# Side-chain changes in an antibody Fv against a tubeworm globin

Target, an extracellular globin from Ridgeia piscesae: MQLFITVLACVLAAANAESSVCCSYGDSRVVMAQWDAVFTASNGGKVTTGYALFSRLFELAPGAKDLFSRVNVGDMRSPQFSAQMVRVMTGLDLALNALADQPLLESLTGHMAAQHAARPGVTVDGFRMMEQSIMEIMPQLIDNFNPDAWSNCLHGVIDGISNGLS

Starting Fv: VH: EVKLVESGGGLVKPGGSLKLSCAASGFDSDMHDLSWVRQTADKRLEWVASIDSDGSATYSGSVKGRFTISRDIARNILYLQMSSLRSEDTAMYYCARQGFVLNNFDYWGQGTLVTVSA VL: DVVVTQTPLSLPVSLGDQASISCRSSQSVVDSDGRNLLEWYLQKPGQSPKLLIYKASIRYSGVPDRFSGSGSGTDFTLKISRVEAEDLGVYYCFQSNYYPFTFGGGTKLEIK

Predicted structure:
Amino acid sequence: MQLFITVLACVLAAANAESSVCCSYGDSRVVMAQWDAVFTASNGGKVTTGYALFSRLFELAPGAKDLFSRVNVGDMRSPQFSAQMVRVMTGLDLALNALADQPLLESLTGHMAAQHAARPGVTVDGFRMMEQSIMEIMPQLIDNFNPDAWSNCLHGVIDGISNGLS
Amino acid sequence: EVKLVESGGGLVKPGGSLKLSCAASGFDSDMHDLSWVRQTADKRLEWVASIDSDGSATYSGSVKGRFTISRDIARNILYLQMSSLRSEDTAMYYCARQGFVLNNFDYWGQGTLVTVSA
Amino acid sequence: DVVVTQTPLSLPVSLGDQASISCRSSQSVVDSDGRNLLEWYLQKPGQSPKLLIYKASIRYSGVPDRFSGSGSGTDFTLKISRVEAEDLGVYYCFQSNYYPFTFGGGTKLEIK
Repeated sequence: MQLFITVLACVLAAANAESSVCCSYGDSRVVMAQWDAVFTASNGGKVTTGYALFSRLFELAPGAKDLFSRVNVGDMRSPQFSAQMVRVMTGLDLALNALADQPLLESLTGHMAAQHAARPGVTVDGFRMMEQSIMEIMPQLIDNFNPDAWSNCLHGVIDGISNGLS
Repeated sequence: EVKLVESGGGLVKPGGSLKLSCAASGFDSDMHDLSWVRQTADKRLEWVASIDSDGSATYSGSVKGRFTISRDIARNILYLQMSSLRSEDTAMYYCARQGFVLNNFDYWGQGTLVTVSA
Repeated sequence: DVVVTQTPLSLPVSLGDQASISCRSSQSVVDSDGRNLLEWYLQKPGQSPKLLIYKASIRYSGVPDRFSGSGSGTDFTLKISRVEAEDLGVYYCFQSNYYPFTFGGGTKLEIK
């Protein structure tokens, strides 16, 4: 019953639009490959990419900095903030590598949602601004960026992680 | 919000000097290449100079040797020192931020007018 | 220097029309990674230029999908599928592959 409902929701969403909410197997493979090229890049790709994503997030949502005061967000090059950027990038990597395994993805994003629900000040709007940051930065880093695949797959990941937030 | 505010424009005689400033806010300016771009009265745009995150400067041929781009990282200010000014240097001078990984100009200031006239 | 030539210099249109602007560079603007380093800017009356398109075809954040860029190498086109009043102004193409970076001469999109 749970599996049937999940499959039906994806089919219905695909019928309504270029499926910005439904991540096909083909889309998932494109996103995983394009992400892996960025995430595994040499010369500190995780830190450099994380810096770009968080810099843009804080331009879009300056209040989000308050969520990172314990990791020295005032100095984004500090070891404390660099470690936080790597942790977030690793969490995103885990979710994106589960795109082709729906039960695993639901387990990972559900766990992340529970972790975030326990934190004051974490909101759906904050995750929407992170989604926007990702969609703005990835085309700059990826040679043949596929906007439809990323939109289709990323939105569902962000929805899953932000589930239950205000 | 990302913001760039130019100042220091004015009227100057040929051969004179002028220093432009651009106050940057809402982002960490030493992680971006920053540029000066000018627009003449006929609406043509000309790239003038850029400074990269390491402090290395590049100039257009029309200003090389006469203009110096620099920045104060602590204050988030970009400068353009202009010397040996000519009437052809009359323009609106824009400060522009380059994208994190590309040389496009994703944010522009409102500009400061420089008029070089006898 | 890379010469960037825009045509037309003036493009009178009616609202709702399709508009097409051509940009040609004197040499290829493809970088060593295969990217077309060609951008489009719009300067509305009384405003600074604003980025519309980068890498020849990628819309900047917030740019409506009626704007599309195409082309590679030396020949590029900006299309507006249905012109709206807010689209009026001067359009510039720009190459960022070679120093000095160079702009096209501009194309004024105006009501006929």

Binding effects here, like the structures behind them, were computed rather than measured. Binder residues are marked HC (heavy chain) or LC (light chain) and numbered sequentially along each chain; unmarked residues belong to the target.

The site was largely helical. In the starting model, the HC met Tyr51, Ala52, Arg56, Glu59 and the loop residue Arg77, while its CDR-H3 also lay against Gln140 and Leu141. The LC contacted the stretch from Glu136 to Ile142. Each step altered the parent sequence, meaning the best design up to that point.

## Step 1: HC p.Val101Glu

On this prediction, HC p.Val101Glu would leave binding about the same. The CDR-H3 valine had packed against Gln140 and Leu141, whereas glutamate only grazed Thr48 and Leu141. HC Phe100 gained Leu141 but lost Tyr51, HC Met31 lost Arg77, and LC Arg35 settled against Asp143. These shifts may have cancelled out, and the parent sequence was kept.

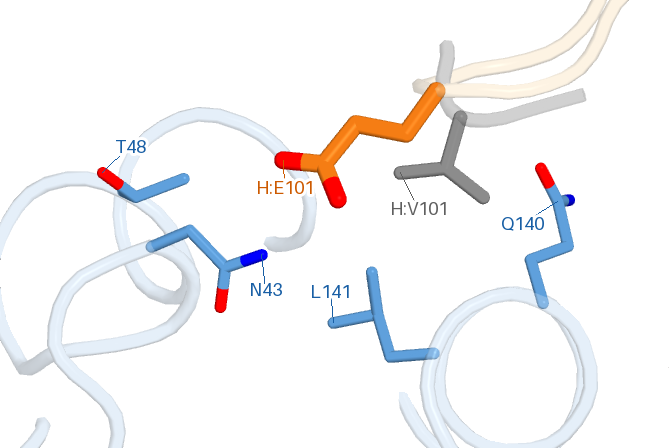
HC p.Val101Glu near Thr48, Gln140 and Leu141, with the old side chain gray, the new one orange and target residues blue. Only one of the repeated predictions is pictured each time, with dashes for its possible hydrogen bonds; the text goes by what most predictions agree on, which may be fewer bonds.

## Step 2: LC p.Ile58Glu

The LC p.Ile58Glu variant was predicted to bind far more weakly than the parent sequence. This CDR-L2 isoleucine had only brushed Pro139, yet the variant could not be placed reliably on the target. A charge beside the nonpolar proline may have been costly, though so light a contact hardly explained the size of the loss.

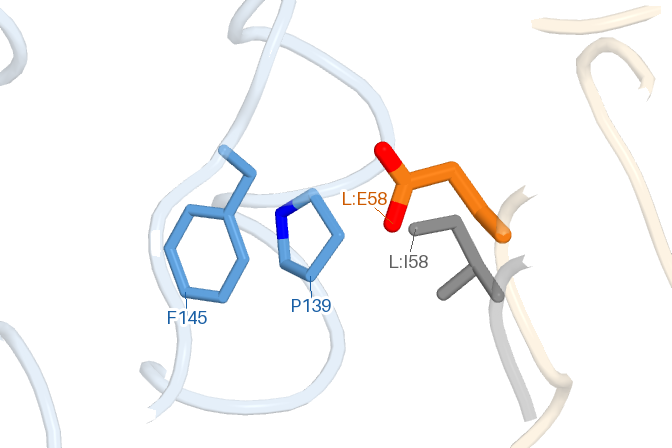
LC p.Ile58Glu near Pro139 and Phe145.

## Step 3: LC p.Lys55Tyr

The short version for LC p.Lys55Tyr: likely much worse binding. The CDR-L2 lysine had hydrogen-bonded to the backbone of Pro139 and Ile142, and with tyrosine no dependable binding mode emerged. A flexible chain ending in an ammonium group suits backbone carbonyls, and a rigid ring probably could not reproduce that fit.

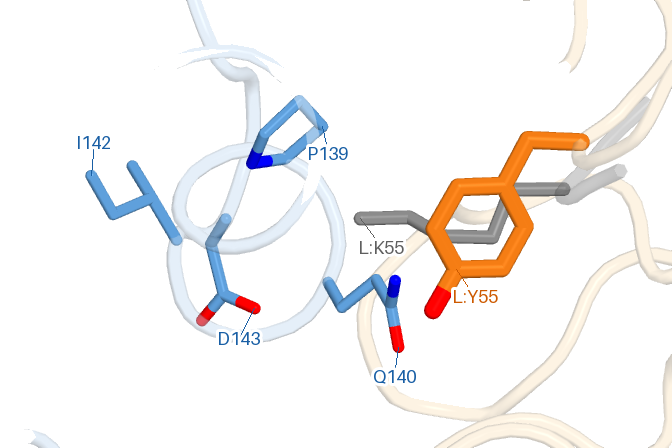
LC p.Lys55Tyr near Pro139, Gln140, Ile142 and Asp143.

## Step 4: LC p.Tyr54Lys

On this prediction, LC p.Tyr54Lys would make binding far weaker. The framework tyrosine had packed against Gln140, and the variant's position on the target was uncertain. Lysine presumably lacked the broad face that a ring offers a glutamine.

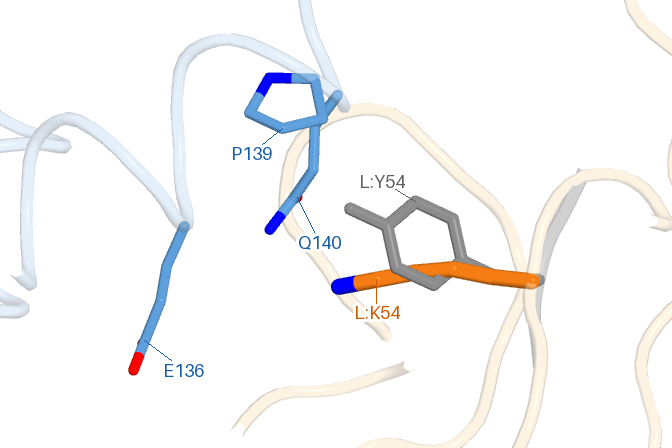
LC p.Tyr54Lys, laid onto the earlier design's pose, near Glu136, Pro139 and Gln140.

## Step 5: HC p.Gly26Arg, HC p.Asp28Lys and LC p.Ser61Gln

The variant with HC p.Gly26Arg, HC p.Asp28Lys and LC p.Ser61Gln was a far weaker predicted binder than the parent sequence. In CDR-H1, HC Gly26 had skimmed Glu59 and HC Asp28 had hydrogen-bonded to Tyr51. In CDR-L2, LC Ser61 had packed against Glu136 and hydrogen-bonded to it. The variant gave no trustworthy complex, and no single change could be blamed.

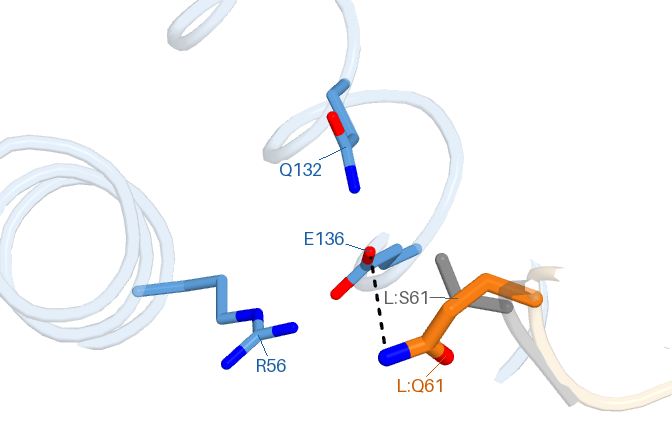
LC p.Ser61Gln near Arg56, Gln132 and Glu136.

## Step 6: LC p.Ser61Asp

The short version for LC p.Ser61Asp: likely much worse binding. Changing this serine alone was enough to leave the Fv without a reliable placement. Aspartate removed the hydroxyl donor and added a negative charge that Glu136 would probably repel.

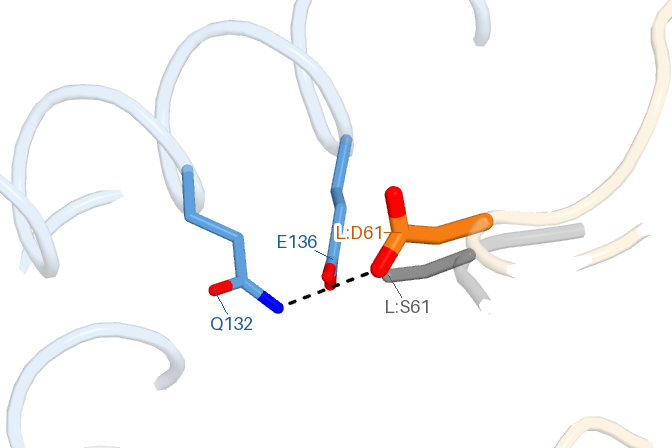
LC p.Ser61Asp near Gln132 and Glu136.

## Step 7: HC p.Phe27Ile, LC p.Arg35His and LC p.Lys55Gln

On this prediction, HC p.Phe27Ile, LC p.Arg35His and LC p.Lys55Gln together would make binding far weaker. HC Phe27 had rested on Glu59, and LC Arg35, in CDR-L1, had lightly touched Gln140 and Asp143. No convincing complex was found. Losing the backbone hydrogen bonds of LC Lys55 was a plausible cause, given step 3, but the other changes may have contributed.

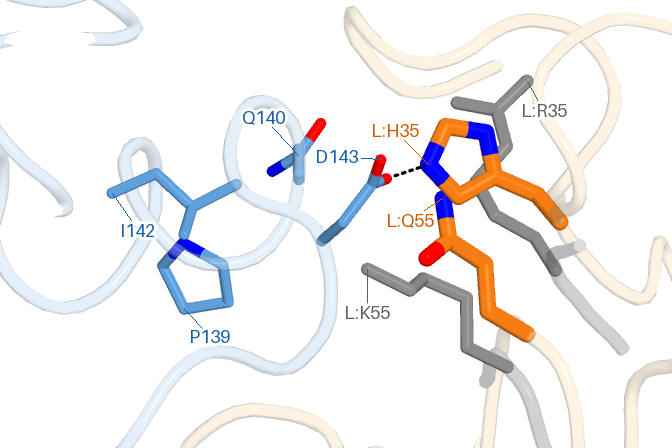
LC p.Lys55Gln and LC p.Arg35His near Pro139, Gln140, Ile142 and Asp143.

## Step 8: HC p.Phe100Ile

The HC p.Phe100Ile variant was a stronger predicted binder and became the parent sequence. The CDR-H3 phenylalanine had packed against Tyr51 and Ala52. Isoleucine kept only Ala52, while HC Asp28 gained a salt bridge with Lys65. The smaller nonpolar side chain may have let the HC settle into a position that allowed this pairing.

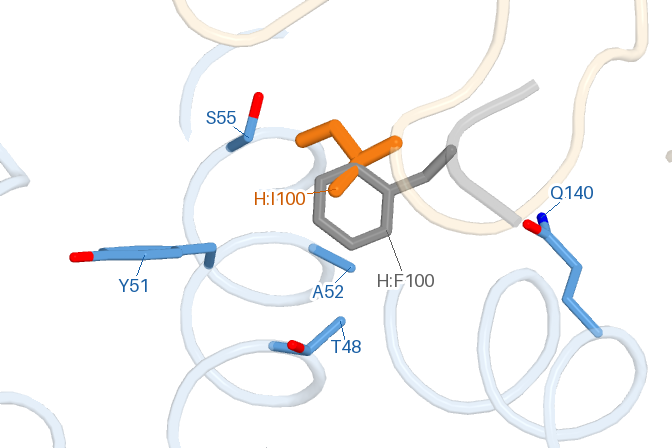
HC p.Phe100Ile near Thr48, Tyr51, Ala52 and Ser55.

## Step 9: HC p.Tyr107Phe

The short version for HC p.Tyr107Phe: likely no real change in binding. The CDR-H3 tyrosine had hydrogen-bonded to Arg56, which phenylalanine, lacking the hydroxyl, scarcely touched. That bond apparently added little, perhaps because water could replace it. The parent sequence kept its tyrosine.

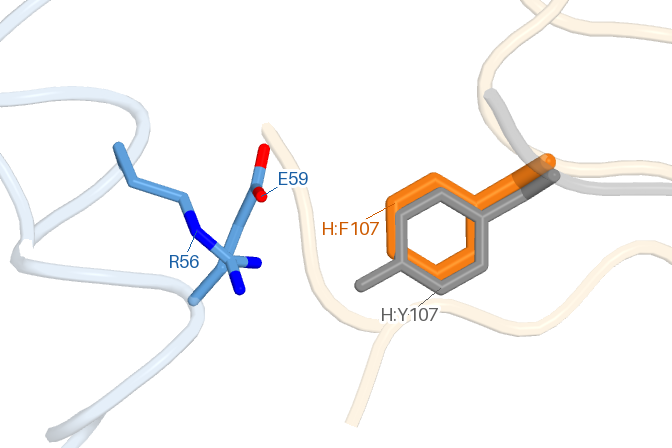
HC p.Tyr107Phe near Arg56 and Glu59.

## Step 10: HC p.His32Ile

On this prediction, HC p.His32Ile would make binding weaker. The CDR-H1 histidine had made glancing contact with Ser55 and Glu59, and isoleucine retained only the touch on Glu59. A branched side chain may have reached toward Ser55 less well than a flat ring.

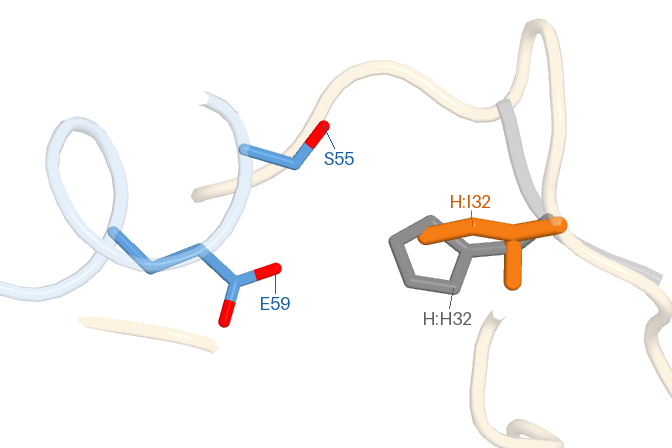
HC p.His32Ile near Ser55 and Glu59.

## Step 11: HC p.Asp30Tyr, HC p.Met31Gln and LC p.Ser61Lys

The variant with HC p.Asp30Tyr, HC p.Met31Gln and LC p.Ser61Lys was expected to bind far more weakly than the parent sequence. HC Asp30, initially salt-bridged to Arg77, by now only grazed it, while HC Met31 packed against Tyr51. The variant had no credible placement. The effects could not be separated, but every replacement of LC Ser61, whether neutral, acidic or basic, had accompanied a large predicted loss, suggesting that its small size and hydroxyl mattered.

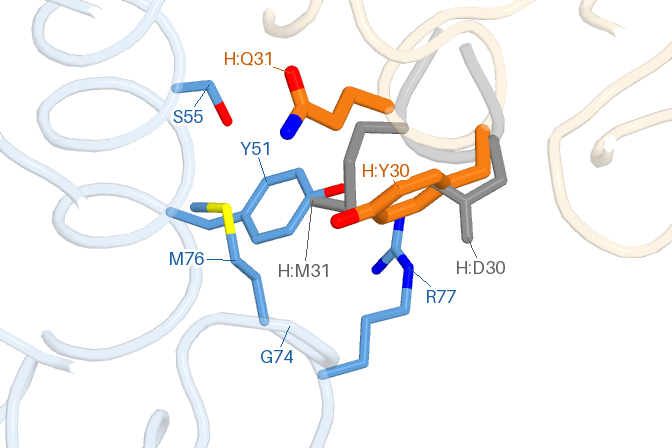
HC p.Met31Gln and HC p.Asp30Tyr near Tyr51, Met76 and Arg77.

## Step 12: HC p.Asn104Met

The short version for HC p.Asn104Met: likely better binding. The CDR-H3 asparagine had made no lasting contact with the target, whereas methionine packed against Gln140. Its longer, flexible, nonpolar side chain probably filled unused space. The change was carried forward.

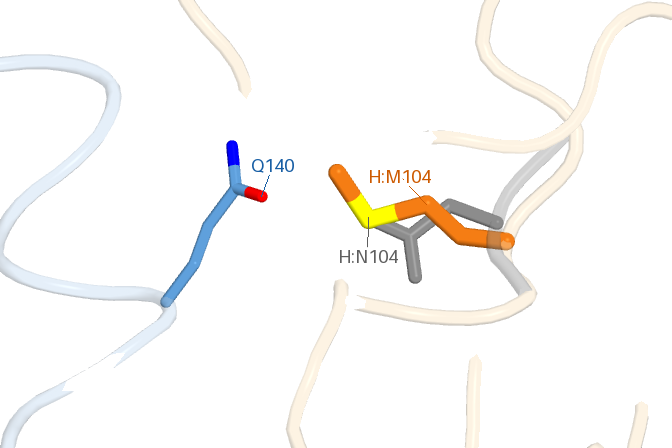
HC p.Asn104Met near Gln140.

## Step 13: HC p.His32Phe, HC p.Val101Ile and LC p.Ser96Thr

On this prediction, HC p.His32Phe, HC p.Val101Ile and LC p.Ser96Thr together would make binding stronger, and all three entered the parent sequence. HC Phe32 packed against Ser55, which histidine had only brushed. HC Ile101 kept Gln140 and Leu141 and, being one carbon larger, also reached Ala52. LC position 96, in CDR-L3, had no steady target contact before or after. Fuller packing was a plausible explanation, although none of these changes was tested alone.

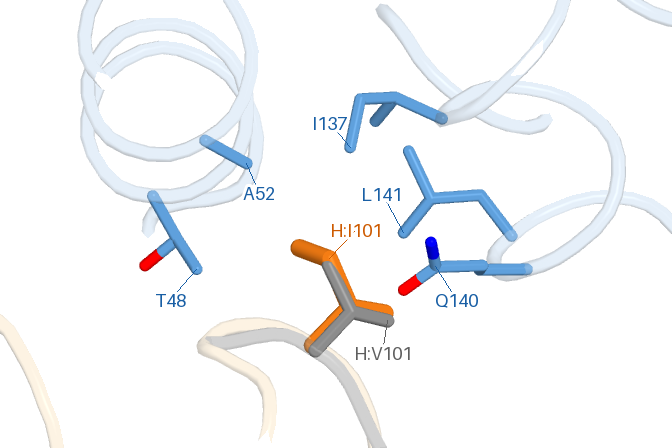
HC p.Val101Ile near Ala52, Gln140 and Leu141.

## Step 14: HC p.Ser53Asp

The HC p.Ser53Asp variant was about level with the parent sequence in predicted binding. The CDR-H2 serine had hydrogen-bonded to Arg77, and aspartate formed a salt bridge instead. The cost of stripping water from the charges may have offset their attraction. Serine was retained.

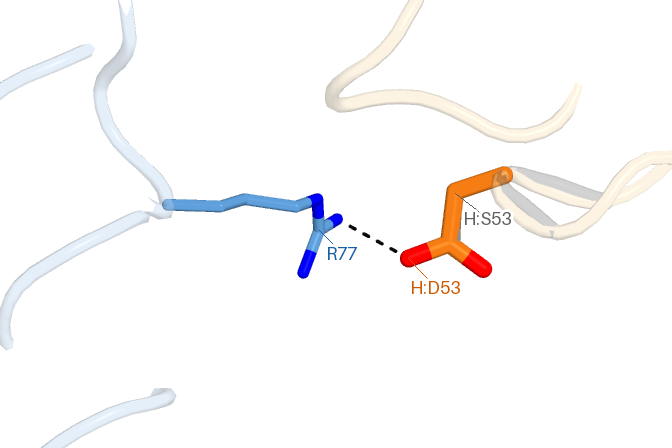
HC p.Ser53Asp near Arg77.

## The resulting design

The best design came from step 13 and carried HC p.His32Phe, HC p.Phe100Ile, HC p.Val101Ile, HC p.Asn104Met and LC p.Ser96Thr. It was predicted to bind far better than the starting Fv, with a confidently modelled interface.

Final Fv: VH: EVKLVESGGGLVKPGGSLKLSCAASGFDSDMFDLSWVRQTADKRLEWVASIDSDGSATYSGSVKGRFTISRDIARNILYLQMSSLRSEDTAMYYCARQGIILNMFDYWGQGTLVTVSA VL: DVVVTQTPLSLPVSLGDQASISCRSSQSVVDSDGRNLLEWYLQKPGQSPKLLIYKASIRYSGVPDRFSGSGSGTDFTLKISRVEAEDLGVYYCFQTNYYPFTFGGGTKLEIK

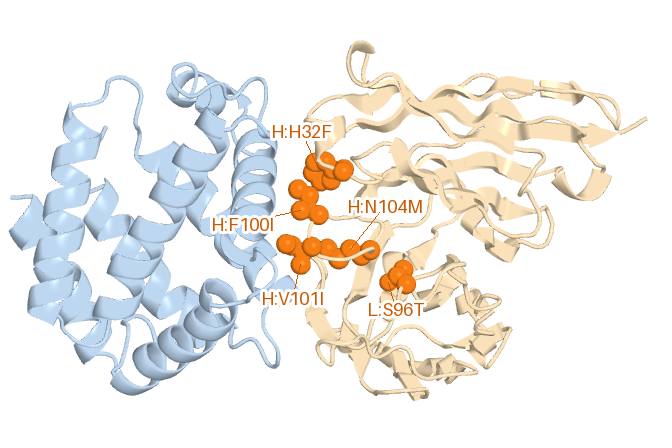
The final complex, with the target pale blue, the binder pale orange and side chains differing from the start as orange spheres.

## What this target wants from a binder

The predictions favored nonpolar packing from CDR-H3: isoleucine at HC 100 against Ala52, and methionine at HC 104 beside HC Leu102 on Gln140. Within a combined change, they also favored isoleucine at HC 101, spanning Ala52, Gln140 and Leu141, and phenylalanine at HC 32 against Ser55.

Around this core, the final model paired HC Asp28 with Lys65 and HC Arg97 with Glu59. HC Val2 and HC Phe27 packed on Glu59, and HC Met31 on Tyr51 and Met76. Polar contacts to Arg56 and Arg77 tolerated the changes tried.

On the LC, the predictions favored keeping an aromatic ring at 54 against Pro139 and Gln140, lysine at 55 for the backbone of Pro139 and Ile142, and a small hydroxyl at 61 for Glu136. They argued against an acid at LC 58 or LC 61, lysine at LC 54, tyrosine at LC 55 and isoleucine at HC 32.